The target, a succinylglutamate desuccinylase/aspartoacylase catalytic domain-containing protein from the Parcubacteria group: MMLILFYNICKYYMLPHIQTAPNPRILLVSGIHGDECEVIDFVKEAVQHYSVELQPLLYIPELSPSAVRQKTRLNSEGKDMNRCFFSDTDVFEVLEAQKVLLPHHFQLAVSFHEDPSQDQFYLYDTGVSHEIPSVQHFLNYLCEIGVSLWSGIDDDNDPFLGYEVVNGRASVPPGRLSRERNKGIFEIWLINTLIAEHVLTLEIPGKAPLKIKRAIVDAFFRLVISNA

The starting nanobody (VHH): QVQLQESGGGLVQAGGSLRLSCAASGSISSYLKMGWYRQAPGKLRELVAAIYSSGSILYADSVKGRFTISRDNAKNTVYLQMNSLKAEDTAVYYCNAIAAEGGDYVPYWGQGTQVTVSS

Here is the predicted structure of the unmutated complex.
């Protein structure tokens, strides 16, 4: 029994995920970096709380299980997974994520991150040329509850993250990145493979109190995901 | 640079059939998938069908059993056989290819072809 169970686990390893229908329309992902633990828990709470209201979805709580276990940005291979999504990658956890995601096509994907350097909220809005009106309603709500919205350029040395954020939102055109600017970013991979037609990448302020981080996640589910 | 050329759209009565073709010109050294998307006025673009380089196939639920995607690898051409057409199938149909280029994936789109299903 134990030897057979161990063999089956090794032979059939799969990235842990929850799929609520055969053809899910929404992708929810957290845990690409393991030092973003609080958001991972709050997303899990929100998925459970809103489960009856949500469209068919696929949910990956921990895109890098080893990074989450270690509570580090890098995974057990010493790799930043958000820099490894290339067509010729050999990073084990990236290959496992691709196996789960490649068979699917989502109208919307949401990637939940924390920015440990920030006390203000922002997001990247990548994919479609039209706005999702509920995103603006969500950003307005954050202001109502006292959450500041960031404006600026996140990292001049990161070609994807070098887009300007204005009042908490950066619009990133799909398929506009050159090869010189592609750094193996997961969210760009989702767009360029058409696994997702629209990606929202949330940067929850790592310096915010826990109840504020939870309120941001809850409000996003209530105002954006439930209306998607 | 890859260009996609769609053909086969047009006007058809409900219950009828159409066959769409999409030929890729230029060099595609390798690709992840090719497929068909559609967009009706006032609606979001939606996947219709995709065929992966592995031969795996994905269909939207709304077309499963009525539409068939196929590929001619020698011609780098993908086909969509559309049977038992319904008014709700009326849309602009777009061909898409995802090429693997230099460690990246690059999406290419056709110009679209109109399919109109009348009662």
């Amino acid at each position: 029994m134990m030897l057979i169970l161990f063999y089956n686990i090794c032979k059939y390893y799969m990235l842990p995920h929850i799929q609520t229908a055969p053809n899910p329309r929404i992708l929810l992902v957290s845990g690409i970096h393991g030092d973003e633990c609080e958001v991972i828990d709050f997303v899990k709470e929100a998925v459970q709380h809103y489960s009856v209201e949500l469209q068919p979805l696929l949910y990956i709580p921990e895109l890098s299980p080893s990074a989450v276990r270690q509570k580090t940005r890098l995974n057990s291979e010493g790799k930043d997974m958000n820099r490894c999504f290339f067509s010729d990658t050999d990073v084990f956890e990236v290959l496992e994520a691709q196996k789960v995601l490649l068979p699917h096509h989502f109208q919307l994907a949401v990637s939940f991150h924390e920015d440990p350097s920030q006390d203000q909220f922002y997001l990247y809005d990548t994919g479609v040329s039209h706005e999702i009106p509920s995103v603006q309603h969500f950003l307005n709500y954050l202001c109502e509850i006292g959450v500041s919205l960031w404006s600026g350029i996140d990292d001049d040395n990161d070609p994807f993250l070098g887009y300007e954020v204005v009042n908490g939102r950066a619009s990133v055109p799909p398929g506009r990145l050159s090869r010189e600017r592609n750094k193996g970013i997961f969210e760009i991979w989702l767009i360029n493979t058409l696994i997702a037609e629209h990606v929202l990448t949330l940067e929850i302020p790592g310096k915010a109190p826990l109840k504020i981080k939870r309120a941001i996640v809850d409000a996003f589910f209530r105002l954006v995901i439930s209306n998607a | 640079q890859v260009q996609l050329q769609e053909s086969g759209g047009g006007l058809v009565q409900a219950g009828g059939s159409l066959r769409l073709s999409c030929a890729a010109s230029g060099s595609i050294s390798s690709y992840l998938k090719m497929g068909w998307y559609r967009q009706a006025p006032g609606k979001l673009r939606e996947l219709v069908a995709a065929i992966y380089s592995s031969g795996s196939i994905l269909y939207a639920d709304s077309v499963k059993g009525r539409f068939t995607i196929s590929r001619d690898n020698a011609k780098n051409t993908v086909y969509l056989q559309m049977n038992s057409l319904k008014a709700e199938d009326t849309a602009v149909y777009y061909c898409n290819a995802i090429a693997a280029e230099g460690g990246d994936y690059v999406p290419y789109w056709g110009q679209g072809t109109q399919v109109t299903v009348s009662s």

The site includes the target's Leu102–His105 stretch, Trp189 and Asn192–Leu194, along with Phe86, Ser87, Arg179 and Asn182. The nanobody meets it with all three CDRs and several framework residues. Numbering is sequential, with no antibody scheme applied.

All structures and outcomes here are computed predictions, not laboratory measurements. Each mutant carries swaps in the nanobody and is compared with the template, the best design so far.

## Mutant 1: p.Leu32Glu/p.Gly102Asn/p.Tyr105Leu

Leu32 in CDR1 rests against target Leu102 and Thr193. In CDR3, Gly102 has no regular partner, while Tyr105 touches target Ser87, Trp189, Asn192 and Thr193. Predicted binding is much weaker. No reliable binding arrangement emerges; a charge beside target Leu102 or the missing aromatic ring could be responsible.

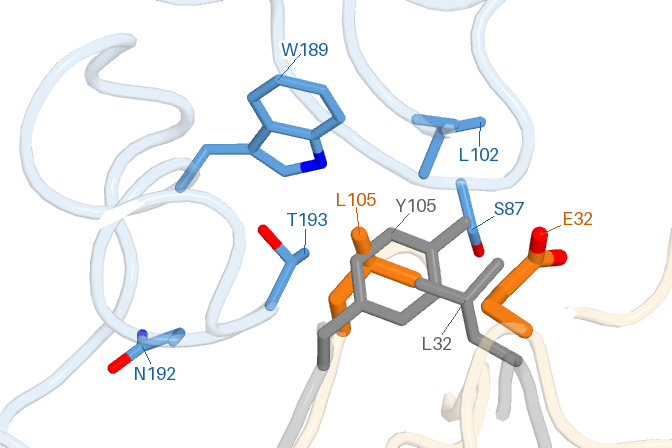
The p.Tyr105Leu/p.Leu32Glu swaps, old side chains gray and new orange, with target Ser87, Leu102, Trp189 and Thr193 in blue. Dashes in these pictures mark polar contacts in a single prediction; the description keeps to bonds found in a majority of the models.

## Mutant 2: p.Tyr52Phe/p.Asp104Leu

Tyr52 in CDR2 touches target Leu102 and hydrogen-bonds to its backbone; Asp104 in CDR3 hydrogen-bonds to target Asn182. The modelled interaction gets stronger, and this becomes the template. Both bonds disappear, but Phe52 stays against target Leu102, and Leu104 reaches target Phe86, Arg179 and Asn182. The added nonpolar contact may outweigh the lost bonds.

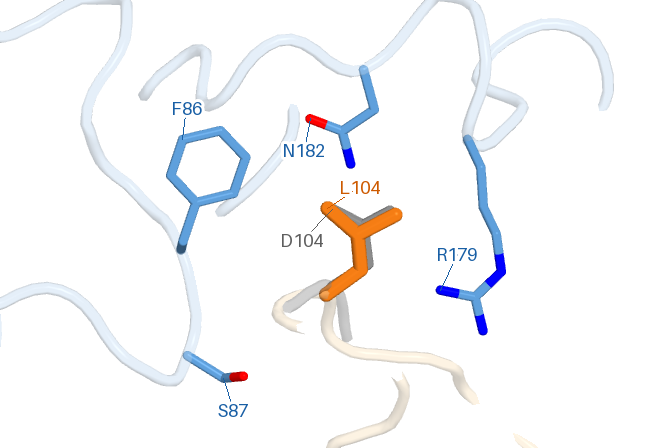
The p.Asp104Leu swap beside target Phe86, Arg179 and Asn182.

## Mutant 3: p.Leu104Asn/p.Tyr105Val

Leu104 lies against target Phe86, Arg179 and Asn182, and Tyr105 against target Ser87, Trp189 and Thr193. This mutant is a far poorer predicted binder. Val105 keeps the tyrosine's partners, but Asn104 loses target Phe86, and the nanobody's Leu32 loses its contacts. Reduced hydrophobic burial is a plausible cause.

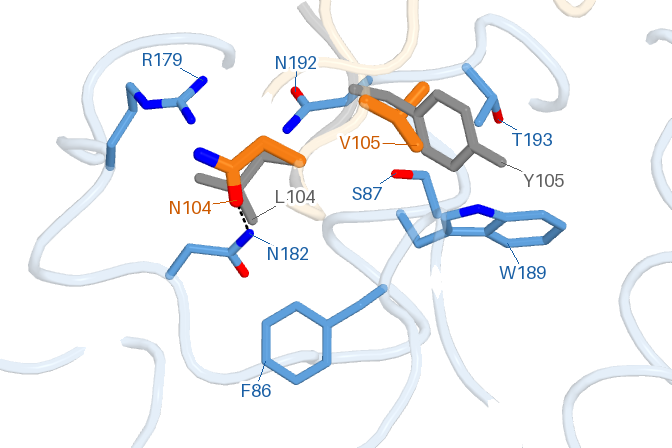
The p.Tyr105Val/p.Leu104Asn swaps with target Phe86, Ser87, Asn182 and Trp189.

## Mutant 4: p.Ile98Ser/p.Pro107Ser

Within CDR3, Ile98 covers target Thr193 and Leu194, and Pro107 grazes target Asn192. The predicted effect is strongly negative. The nanobody cannot be placed with confidence, perhaps because the serines remove nonpolar surface and loosen the loop.

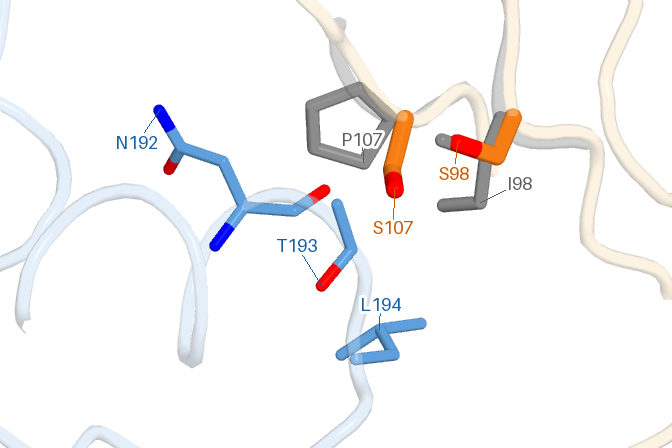
The p.Ile98Ser/p.Pro107Ser swaps overlaid on the template's pose, near target Asn192, Thr193 and Leu194.

## Mutant 5: p.Glu101Asp/p.Val106Tyr

Both CDR3 residues face target Arg179, Glu101 through a salt bridge and Val106 through a glancing contact. Predicted binding is stronger, so both swaps carry forward. Asp101 keeps the bridge, and Tyr106 lies against the arginine, often a favorable partner for an aromatic ring. That may help, though other contacts shift too: the nanobody's Pro107 gains target Leu194, while its Tyr105 leaves target Trp189.

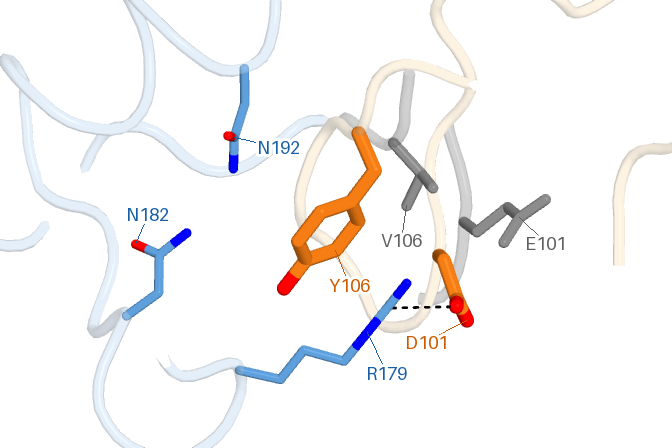
The p.Val106Tyr/p.Glu101Asp swaps with target Arg179, Asn182 and Asn192.

## Mutant 6: p.Leu32Asn/p.Pro107Leu

Leu32 contacts target Leu102 and Thr193, while Pro107 sits on target Asn192 and Leu194. The modelled interaction gets much weaker. Without a dependable pose, the cause is uncertain: asparagine may be too polar here, or CDR3 may need proline's rigidity.

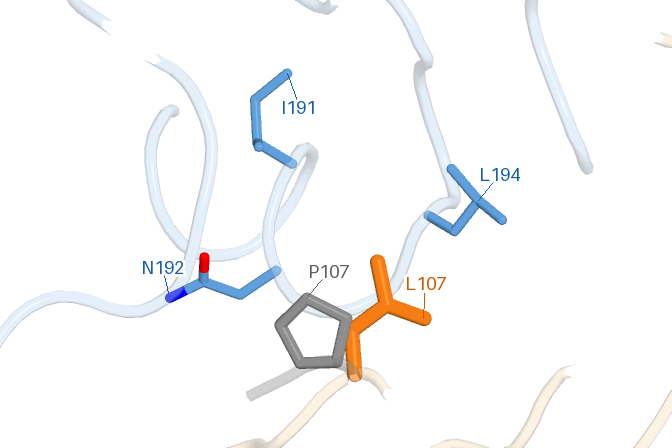
The p.Pro107Leu swap beside target Ile191, Asn192 and Leu194.

## Mutant 7: p.Phe52Trp/p.Ile98Leu

Phe52 touches target Leu102 and Pro103; Ile98 spans target Thr193 and Leu194. The result is a much poorer predicted binder. Trp52 keeps both partners, but Leu98 loses target Leu194, and the nanobody's Tyr105 loses a backbone hydrogen bond to target Asn192. Leucine's different branching may fit badly, or the bulky tryptophan may displace the loops.

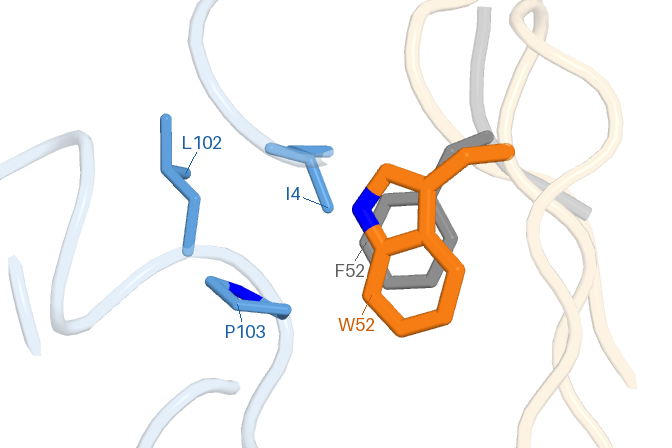
The p.Phe52Trp swap with target Ile4, Leu102 and Pro103.

## Mutant 8: p.Ala100Asn/p.Asp101Gln/p.Tyr106Asp

Ala100 in CDR3 brushes target Ser87, while Asp101 and Tyr106 engage target Arg179. Predicted binding is far weaker. No trustworthy complex emerges. Removing both the salt-bridging carboxylate and the ring probably costs more than a new acid at 106 can repay.

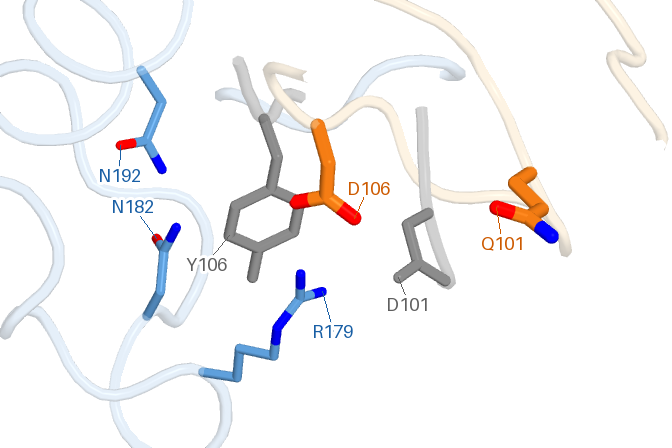
The p.Tyr106Asp/p.Asp101Gln swaps overlaid on the template's pose, near target Arg179, Asn182 and Asn192.

## Mutant 9: p.Phe52Tyr/p.Asp101Glu/p.Tyr106Phe

Phe52 rests on target Leu102 and Pro103, and Asp101 and Tyr106 meet target Arg179. The predicted effect is roughly neutral, and the template stays. Tyr52 regains its hydrogen bond, Glu101 retains the salt bridge, and Phe106 only skims target Leu177, Arg179 and Asn192. These conservative changes may each matter little, or may cancel.

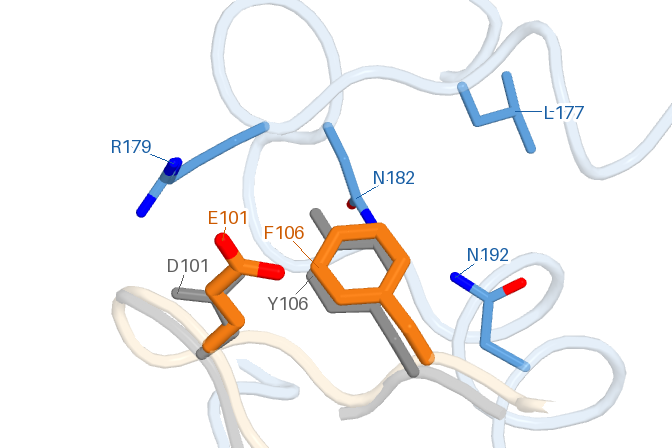
The p.Tyr106Phe/p.Asp101Glu swaps with target Leu177, Arg179 and Asn192.

## Mutant 10: p.Leu32Tyr/p.Leu58Arg/p.Tyr106Glu

Leu32 touches target Leu102 and Thr193, Leu58 in CDR2 lightly meets target Pro103–His105, and Tyr106 lies on target Arg179. The predicted effect is large and negative. The pose is too uncertain to assign contacts, but the new charges at 58 and 106 may suit these spots poorly.

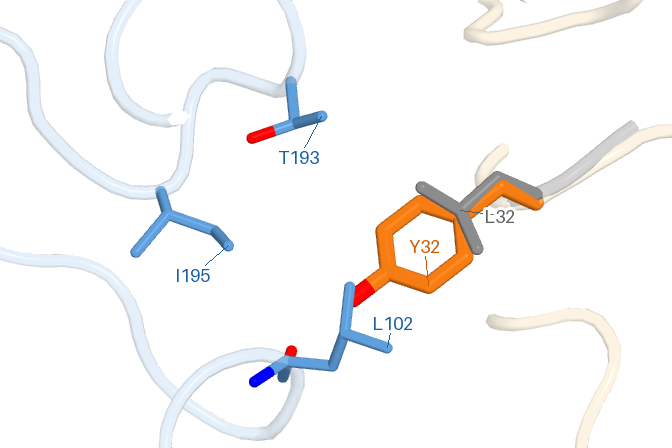
The p.Leu32Tyr swap overlaid on the template's pose, near target Leu102, Thr193 and Ile195.

## Mutant 11: p.Leu32Ile/p.Leu104Tyr

Leu32 bridges target Leu102 and Thr193, while Leu104 contacts target Phe86 and Asn182. This is a poorer predicted binder. Ile32 keeps only target Leu102; Tyr104 retains target Phe86 but trades Asn182 for Lys183 and Gly184. Leucine's shape may fit better at either position.

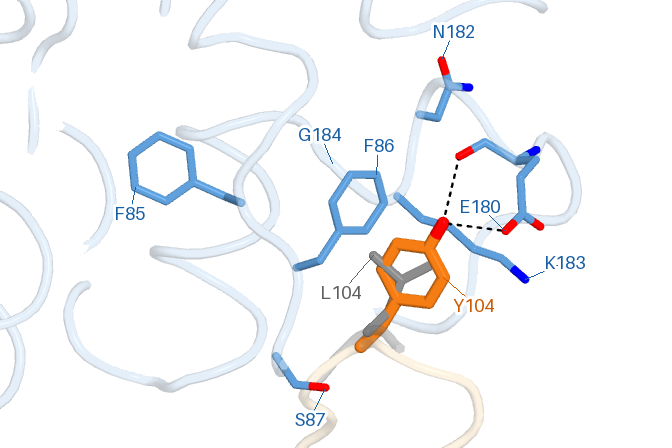
The p.Leu104Tyr swap with target Phe86, Asn182, Lys183 and Gly184.

## Mutant 12: p.Lys33Trp/p.Gly103Asn

Lys33 in CDR1 hydrogen-bonds to the backbone of target Thr193, and Gly103 in CDR3 bonds through its own backbone to target Ser87. The modelled interaction gets far weaker. No convincing pose remains. Tryptophan probably cannot reproduce the lysine's bond, and a side chain at 103 may distort the loop.

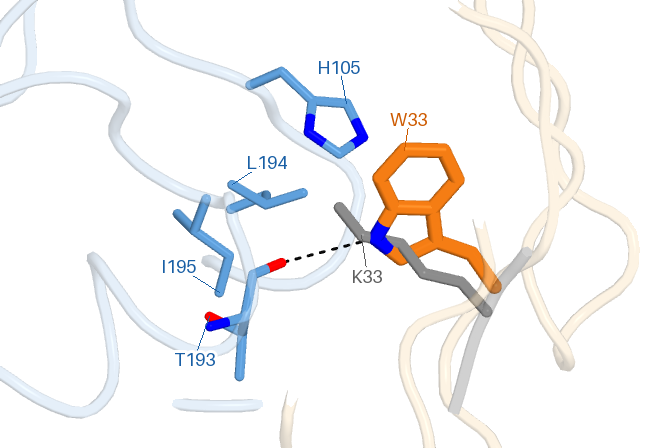
The p.Lys33Trp swap beside target His105, Thr193 and Leu194.

## Mutant 13: p.Leu32Trp/p.Tyr106Leu

Leu32 sits against target Leu102 and Thr193, and Tyr106 against target Arg179. Predicted binding is about the same, so the template is kept. Trp32 holds both partners and Leu106 meets target Arg176, while the nanobody's Phe52 loses its contacts and its Leu58 gains target Pro103. A ring at 106 therefore seems dispensable, at least alongside Trp32.

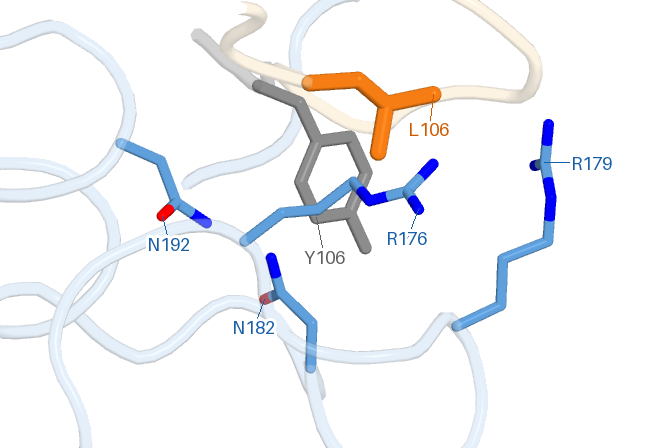
The p.Tyr106Leu swap with target Arg176 and Arg179.

## Mutant 14: p.Phe52Ile/p.Leu58Ile/p.Ile98Val

Phe52 contacts target Leu102 and Pro103, Leu58 grazes target Pro103–His105, and Ile98 covers target Thr193 and Leu194. The predicted effect is positive, making this the template. Ile52 hardly reaches target Leu102, but Ile58 settles onto target Pro103, His104 and His105. Val98 keeps both partners, and the nanobody's Asn96 regains target Leu194. Closer packing at 58 may explain the gain, though no swap is tested alone.

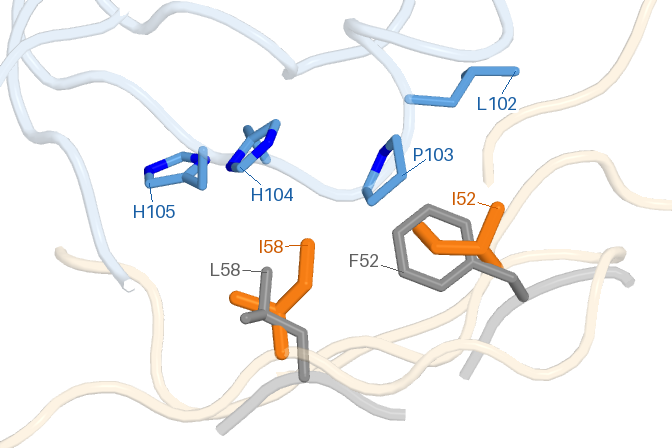
The p.Leu58Ile/p.Phe52Ile swaps with target Leu102, Pro103, His104 and His105.

## The final design

Mutant 14 is the best overall and a far better predicted binder than the start: QVQLQESGGGLVQAGGSLRLSCAASGSISSYLKMGWYRQAPGKLRELVAAIISSGSIIYADSVKGRFTISRDNAKNTVYLQMNSLKAEDTAVYYCNAVAADGGLYYPYWGQGTQVTVSS

It carries p.Tyr52Ile/p.Leu58Ile/p.Ile98Val/p.Glu101Asp/p.Asp104Leu/p.Val106Tyr, and its interface is modelled with confidence.

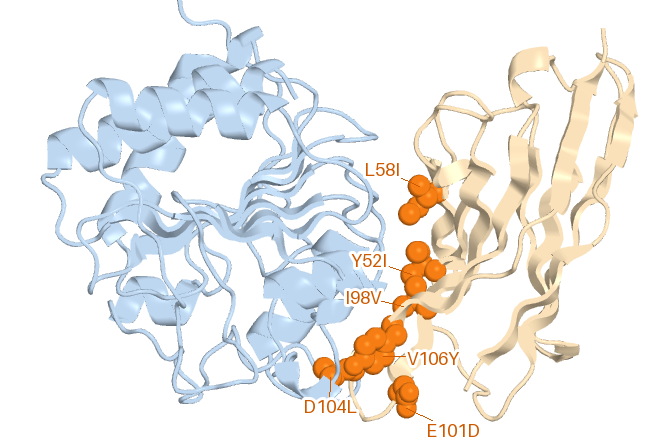
The final complex, target pale blue and nanobody pale orange, with side chains changed from the start as orange spheres.

## What the target wants

The predictions favor well-fitted nonpolar side chains: Leu104 against target Phe86, Ile58 along target Pro103–His105, leucine or tryptophan at 32 against target Leu102 and Thr193, and beta-branched valine or isoleucine at 98. Target Leu194 is a hub, surrounded by the nanobody's Tyr37, Asn96, Val98, Pro107 and Trp109.

They also favor keeping the nanobody's Lys33, Gly103 and Tyr105, which hydrogen-bond to target Thr193 and Leu194, Ser87, and Asn192 respectively. Either acid at 101 can pair with target Arg179, position 106 accepts tyrosine, phenylalanine or leucine, and position 52 needs no ring.

Swaps to avoid, judged only in combination, include polar residues at 32 or 98, tryptophan at 52, leucine at 98, arginine at 58, acids at 106, aliphatic residues at 105 and replacements for Pro107.